Bacterial large ribosomal subunit protein bL21 poses a mixed chemical problem. Its strands and loops set acidic and basic side chains beside hydrophobic ones, and a binder must accommodate them all. Here the binder is a nanobody.

Target sequence: MYAVINFKGHQYKVKEGDKFVVNRLETEEGKNLTVKEVLMTFDEAETDIKVGHPFVEGGKVELKVLSHRLGDKIRVFKMKAKKRYMRNKGHRQNETVVEVVKIG

Starting nanobody: QVQLVQSGGGLVQAGGSLRLSCAASVRNFSDYILGWYRQAPGKQRELVADIGRRGNTNYADSGKGRFTISRDNAKNTVYLQMNRLKPEDTAVYYCHAVRRGLTGTSAWGQGTQVTVSS

Backbone model:
């Protein structure tokens, strides 16, 4: 079974066991969270498709936090006001790795 | 589909070293965040170390200073060098691959037992 979810401003097509990286969540490592903004669900054969209006009634996806991490170091340019001045600095984004443990 | 095949591991005396390897069958290995997790009996799987696309690393406190993660993009392989092993490092070790912003392309390895005897 697949779901398309709306999570933290992005849409993800997921199935149980899938893992993906998002911006840092407050949920602790090893704990779960529930996503209720389920846009659609469908089976692997795509014969039983449910589309939300905007969300599938009773739809949910349970995510487990596997870890929190710092992302790769990148350069972040800062513009100074009124002078269009650029300032180069290093940054590592706080990220969370999640796993889809249950759909429905 | 991503497949991860692990090698290394086994039985070692306390104070010893092991090197774990994990080879990935993927086209775009350099795009993946690679990591090692471990699971001791009765415990949850926990992160040991991970390494980003640009080689930046993260280490859990339990192995910091003793463990080193590395990647060889030419060989599609991620490694965990474990030094000064302790009995509490005994666990099944799993390699892990994930891409930022994508789903359906992530994987766990099959697991390898590491046993550290005193």
């Amino acid at each position: 079974m697949y779901a398309v979810i709306n999570f933290k401003g992005h849409q993800y097509k997921v199935k149980e066991g899938d893992k993906f990286v998002v911006n840092r969540l407050e949920t602790e490592e090893g704990k779960n969270l529930t996503v209720k903004e389920v846009l659609m669900t469908f089976d692997e054969a795509e014969t039983d498709i449910k589309v939300g209006h905007p969300f599938v009634e009773g739809g949910k996806v349970e995510l487990k936090v596997l870890s929190h991490r710092l992302g790769d170091k990148i350069r972040v340019f800062k513009m100074k006001a009124k002078k269009r001045y650029m300032r180069n600095k290093g940054h590592r984004q706080n990220e969370t790795v999640v796993e889809v443990v249950k759909i429905g | 589909q991503v497949q991860l095949v692990q090698s290394g591991g086994g039985l070692v005396q306390a104070g010893g070293s092991l090197r774990l390897s994990c080879a990935a069958s993927v086209r775009n290995f350099s795009d993946y965040i690679l990591g090692w997790y471990r699971q001791a009996p009765g415990k949850q799987r926990e992160l040991v170390a991970d390494i980003g696309r640009r080689g930046n690393t993260n280490y859990a406190d339990s192995g910091k200073g003793r463990f080193t993660i590395s990647r060889d993009n030419a060989k599609n392989t991620v490694y965990l060098q474990m030094n000064r092993l302790k009995p509490e490092d005994t666990a099944v070790y799993y390699c892990h691959a994930v891409r930022r912003g994508l789903t359906g392309t992530s994987a766990w390895g099959q697991g390898t037992q590491v046993t550290v005897s005193s």

Numbering is sequential along each chain, not by an antibody scheme, and every mutation is in the binder. All structures and binding changes are computed, not measured. Each trial is compared with the current lead, initially the starting nanobody.

Problem: Consider R100F with G101L. Does the pair raise, lower or preserve predicted binding?

Solution: It lowers it sharply, leaving no reliable pose. In CDR3, R100 pairs with target E95 and hydrogen-bonds to target N23, which phenylalanine cannot do. Leucine may also crowd G101's place beside target Y12 and V21.

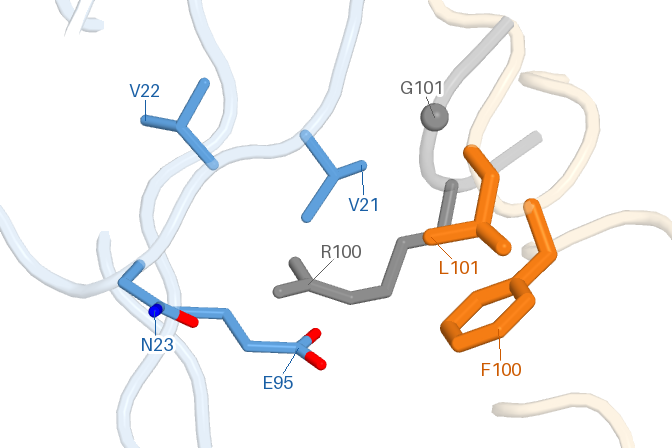
R100F and G101L overlaid on the earlier pose near target V21, N23 and E95, with old side chains gray, new ones orange and target residues blue. Here and below, any dashes link polar atoms that lie close in one sampled model; only those that persist from model to model count as bonds in the text.

Problem: Does the I33W, G104L variant lose predicted affinity?

Solution: Yes, heavily, and its placement becomes uncertain. I33 in CDR1 rests against target R69, while G104 in CDR3 grazes target D18. Either larger replacement could disturb the fit.

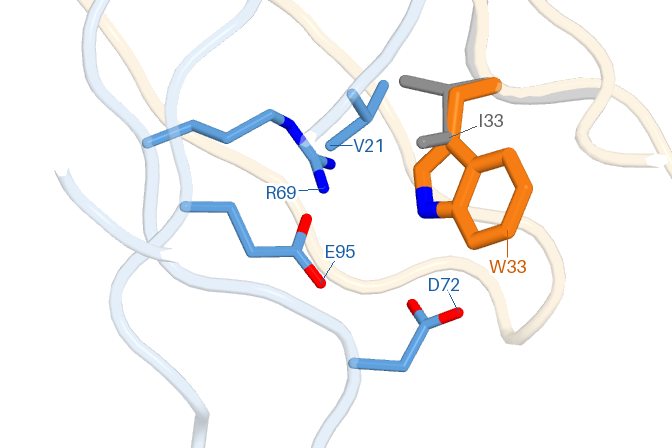
I33W overlaid on the earlier pose near target V21, R69 and D72.

Problem: How would N56S change modelled engagement with the target?

Solution: It strengthens it, giving a new lead. Like asparagine, serine in this CDR2 position touches target D72 and hydrogen-bonds to the backbone of target K73. The binder's backbone now also bonds to D72 at G55 and S56, suggesting that the shorter side chain lets the loop settle around the carboxylate.

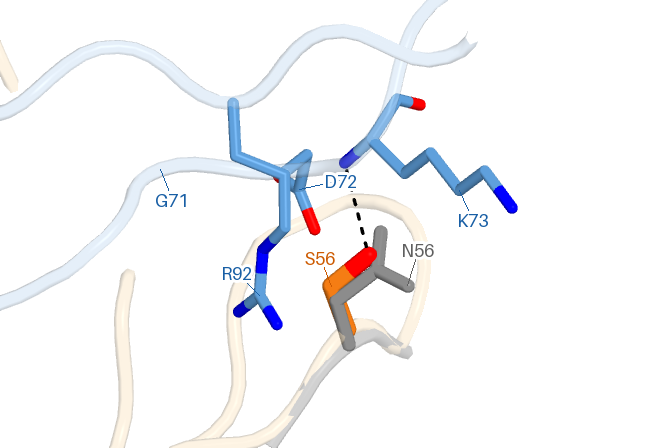
N56S beside target D72, K73 and R92.

Problem: I can only fund variants predicted to bind better. Does R54Y with R100Y qualify?

Solution: It does; binding rises, and both mutations carry forward. Y54 keeps arginine's contacts with target D72. Y100 trades the salt bridge for hydrogen bonds to target R69 and E95, while lying against V21 and E95. Binder A97 gains a backbone bond to target K19. The changed contacts point to Y100, though it is not isolated.

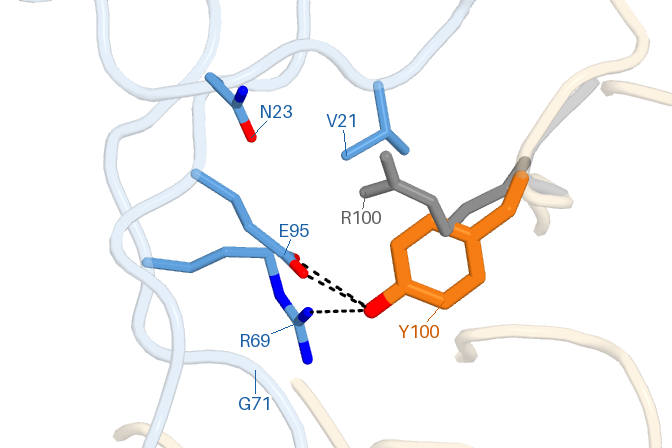
R100Y among target V21, R69 and E95.

Problem: Consider N28T, Y54R and Y100R. Does predicted binding rise, fall or hold?

Solution: It falls steeply. R100 regains its salt bridge to target E95, but the tyrosine's hydrogen bonds and A97's bond disappear. Position 54 keeps its contacts, and position 28 in CDR1 has no lasting ones either way. Losing tyrosine 100 plausibly contributes, but N28T could matter too.

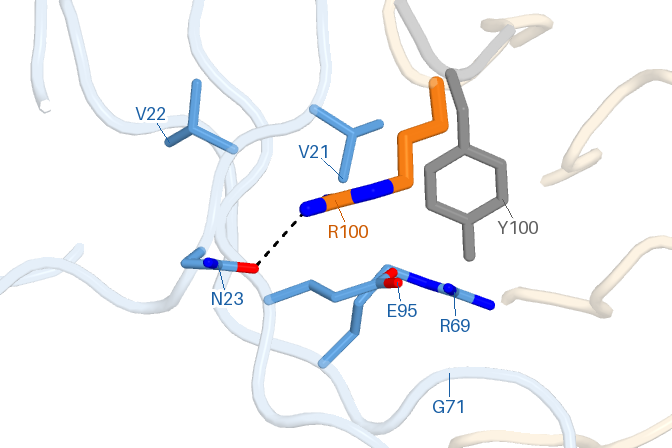
Y100R among target V21, N23, R69 and E95.

Problem: Does the D50I, Y100L, S106R variant lose computed affinity?

Solution: Yes, severely, with no dependable pose. Isoleucine cannot form D50's salt bridge from CDR2 to target R69, and leucine lacks Y100's hydroxyl. In CDR3, S106 bonds to the backbone of target K19, whose charge might repel arginine.

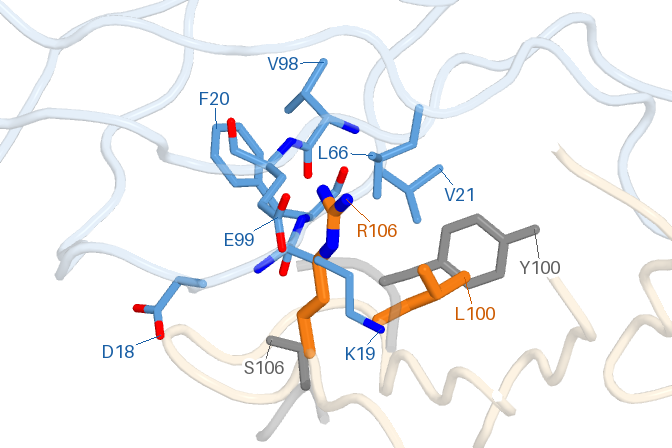
Y100L and S106R overlaid on the earlier pose near target K19, F20 and V21.

Problem: How would Y54F with T103V change predicted engagement?

Solution: It weakens it greatly. F54 keeps the contacts with target D72. In CDR3, V103 adds target V14 to threonine's contacts with Y12, D18 and F20, but loses the hydrogen bond to the K13 backbone. Binder H96 and A97 lose their bonds to target K19, and Y100 leaves target V21, suggesting a wider loop shift.

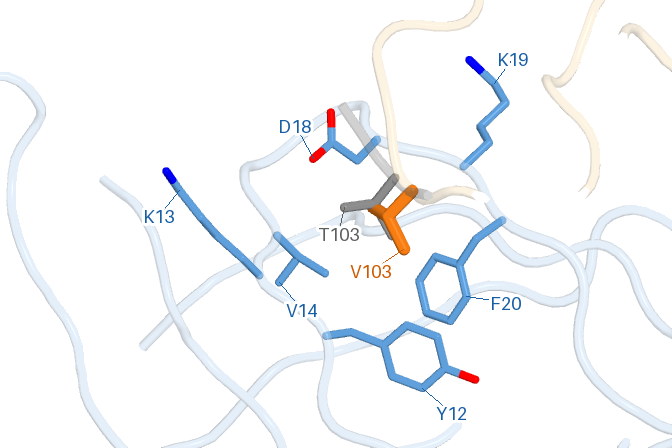
T103V beside target Y12, K13, V14 and F20.

Problem: My budget covers only predicted improvements. Does D31E with Y54R and T103P qualify?

Solution: Yes; binding rises, and this becomes the current lead. Position 31 in CDR1 makes no sustained contact, and R54 still holds target D72. P103 touches the same residues as valine and likewise lacks the K13 bond, so these contacts do not explain the difference.

Proline's rigidity may reshape CDR3, though it is not tested alone. R99 gains a backbone bond to target V21, while A97 loses its own to K19. Y100 exchanges its bonds to target R69 and E95 for one to N23 and contact with V22.

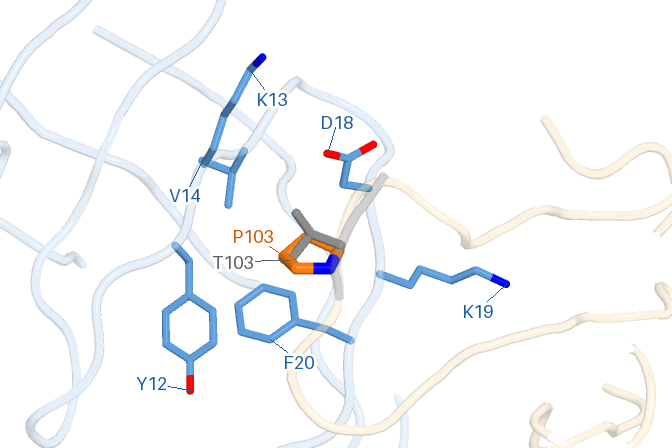
T103P beside target Y12, V14, D18 and F20.

Problem: Consider D50S with N58F. Is predicted binding raised, lowered or preserved?

Solution: It is greatly lowered, and no credible pose emerges. Both original CDR2 residues lean on target R69. Serine gives up the salt bridge, and phenylalanine cannot make N58's hydrogen bond to the target L70 backbone.

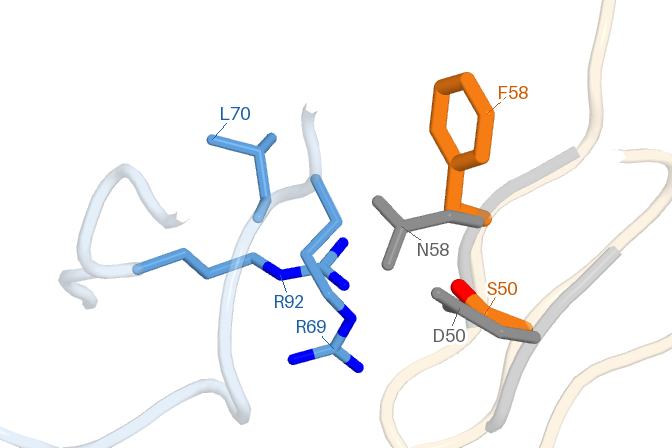
D50S and N58F overlaid on the earlier pose near target R69, L70 and R92.

Problem: Does the R54M, G55L, G104Y variant lose modelled affinity?

Solution: Yes, it loses some. M54 and L55 keep their backbone bonds to target D72, and Y104 only brushes target D18. The cost may lie elsewhere: R99 loses its bond to target V21, and Y100 lets go of target V22 and N23, bonding to E95 instead.

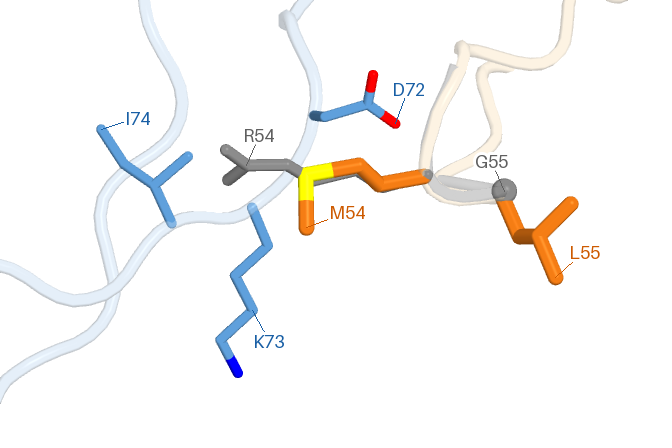
R54M and G55L beside target D72, K73 and I74.

Problem: How would N58E with G101E alter computed engagement?

Solution: It weakens it markedly. E58 keeps the bond to target L70 and adds a salt bridge to target R92. E101 keeps its backbone bond to target V21 and adds a hydrogen bond to Y12. However, binder T57 loses its bond to R92, and framework Y37 stops packing against target S67. The new pairings may not repay the cost of stripping water from two carboxylates.

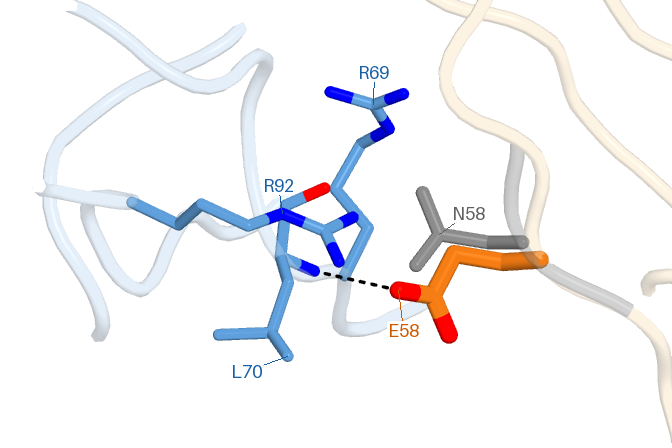
N58E among target R69, L70 and R92.

Problem: I can only afford predicted gains. Does G52Q with S56K and S106G qualify?

Solution: No; binding drops sharply, and the pose is unresolved. Glutamine adds bulk where G52 in CDR2 skims target R69 and D72. Lysine brings positive charge near target K73, and glycine removes S106's hydroxyl from beside target K19. Any could be responsible.

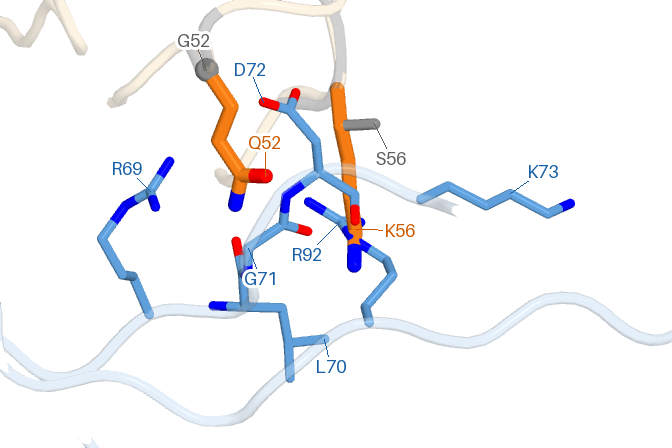
G52Q and S56K overlaid on the earlier pose near target R69, D72 and K73.

Problem: Consider R53L, G101L and L102F. Do they raise, lower or preserve predicted binding?

Solution: They lower it drastically, with no trustworthy pose. R53 and G101 bond through their backbones to target D72 and V21 respectively, and L102 lightly touches target K19 and F20. The replacements may distort the loops, but the culprit is unclear.

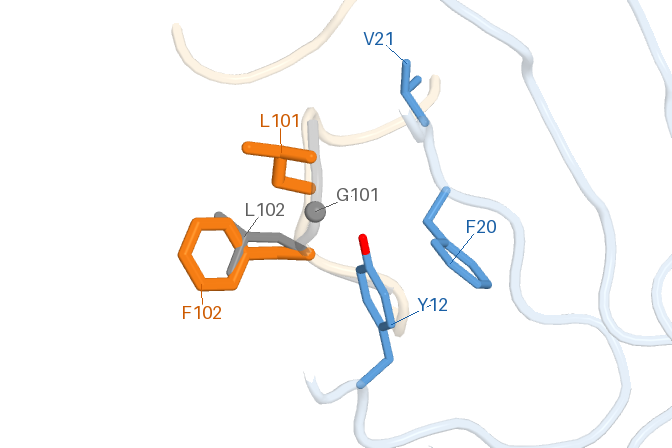
G101L and L102F beside target Y12, F20 and V21.

Problem: Does the G52N, L102Q variant lose predicted affinity?

Solution: Yes, a great deal, and it finds no convincing placement. Both original residues contact the target only faintly, so contacts explain little. As with glutamine, asparagine at 52 may demand space or a backbone shape that CDR2 cannot offer.

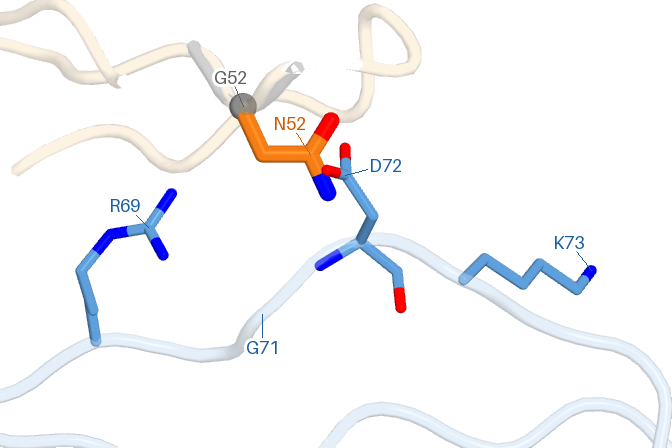
G52N overlaid on the earlier pose near target R69, G71 and D72.

Problem: How would H96Y change modelled engagement?

Solution: It weakens it. At the base of CDR3, histidine hydrogen-bonds to target K19, whereas tyrosine makes no lasting contact. Binder A107 also loses its bond to K19, V98 leaves target F20, and W108 loses its bond to target E99. Binder R45 pairs with E99 but sits near the like-charged target K64. The larger ring probably unsettles this network.

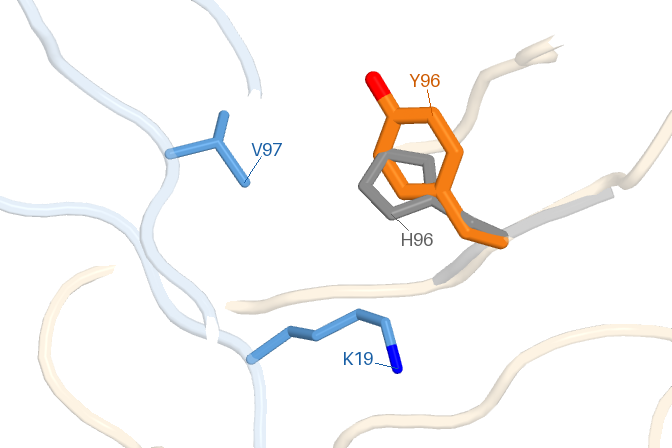
H96Y beside target K19 and V97.

Problem: Only predicted improvements fit my budget. Does G104L qualify?

Solution: It doesn't; binding plunges, with no reliable pose. This mutation suffices alone, so its earlier partner I33W cannot be judged. G104 scarcely meets target D18, so glycine's value may lie in loop shape. Size alone is an unlikely explanation, since the G104Y variant retains a pose.

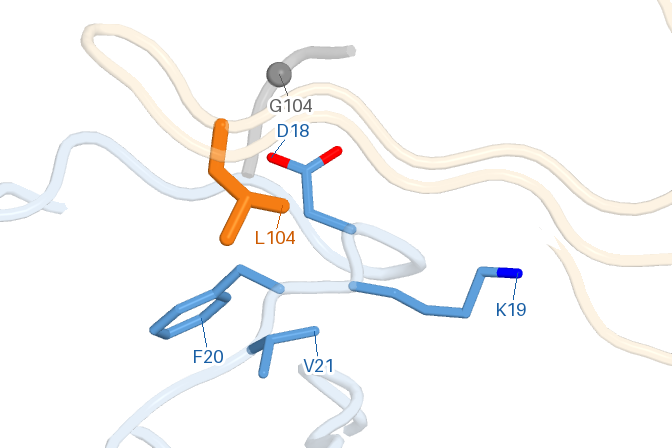
G104L overlaid on the earlier pose near target D18, K19 and F20.

Problem: Consider N58I. Does predicted binding rise, fall or hold?

Solution: It falls far, and the pose becomes uncertain. N58 rests on target R69 and bonds to the L70 backbone. That polar link probably matters: the glutamate variant keeps both bond and pose, though predicted to bind much worse, while the isoleucine and phenylalanine variants lose the pose.

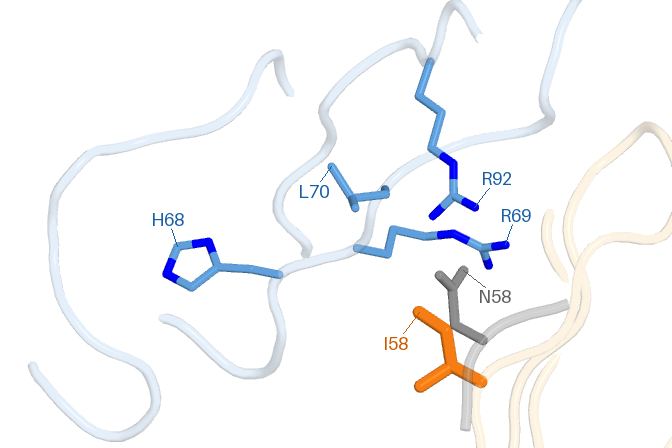
N58I overlaid on the earlier pose near target R69, L70 and R92.

The best design comes from trial 8 and carries D31E, N56S, R100Y and T103P. It is predicted to bind far better than the start, with a confidently modelled interface.

Final nanobody: QVQLVQSGGGLVQAGGSLRLSCAASVRNFSEYILGWYRQAPGKQRELVADIGRRGSTNYADSGKGRFTISRDNAKNTVYLQMNRLKPEDTAVYYCHAVRYGLPGTSAWGQGTQVTVSS

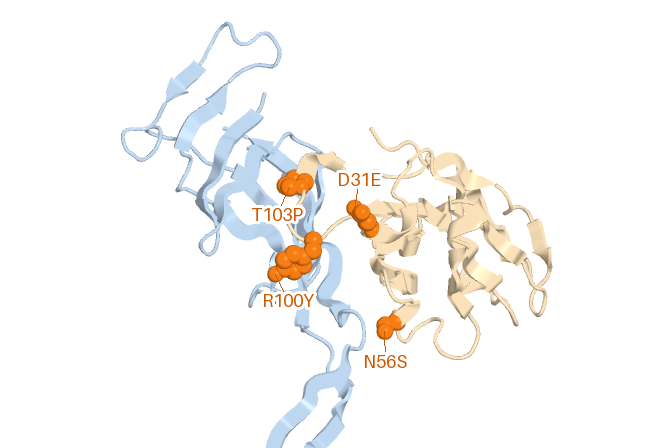
The final complex, with the target pale blue, the binder pale orange and side chains differing from the start as orange spheres.

The predictions favor a CDR2 that wraps target D72 with backbone hydrogen bonds from positions 53 to 56, with a small serine at 56. Beside target R69, the best design keeps I33, acidic D50 and the amide of N58. Framework Y37, L47 and W108 cover target L66 and S67.

In CDR3, the predictions favor backbone pairing with the target's K19 to V21 strand, with histidine 96 and serine 106 bonding to K19. Tyrosine 100 offers both a ring and a hydroxyl near target V21 and N23, and proline 103 fits against target Y12, V14 and F20, although neither is tested alone.

They argue most directly against tyrosine at 96, isoleucine at 58 and leucine at 104. Combined mutations also counsel against removing D50's charge, replacing glycines 52 and 101, or assuming that an extra salt bridge improves the fit.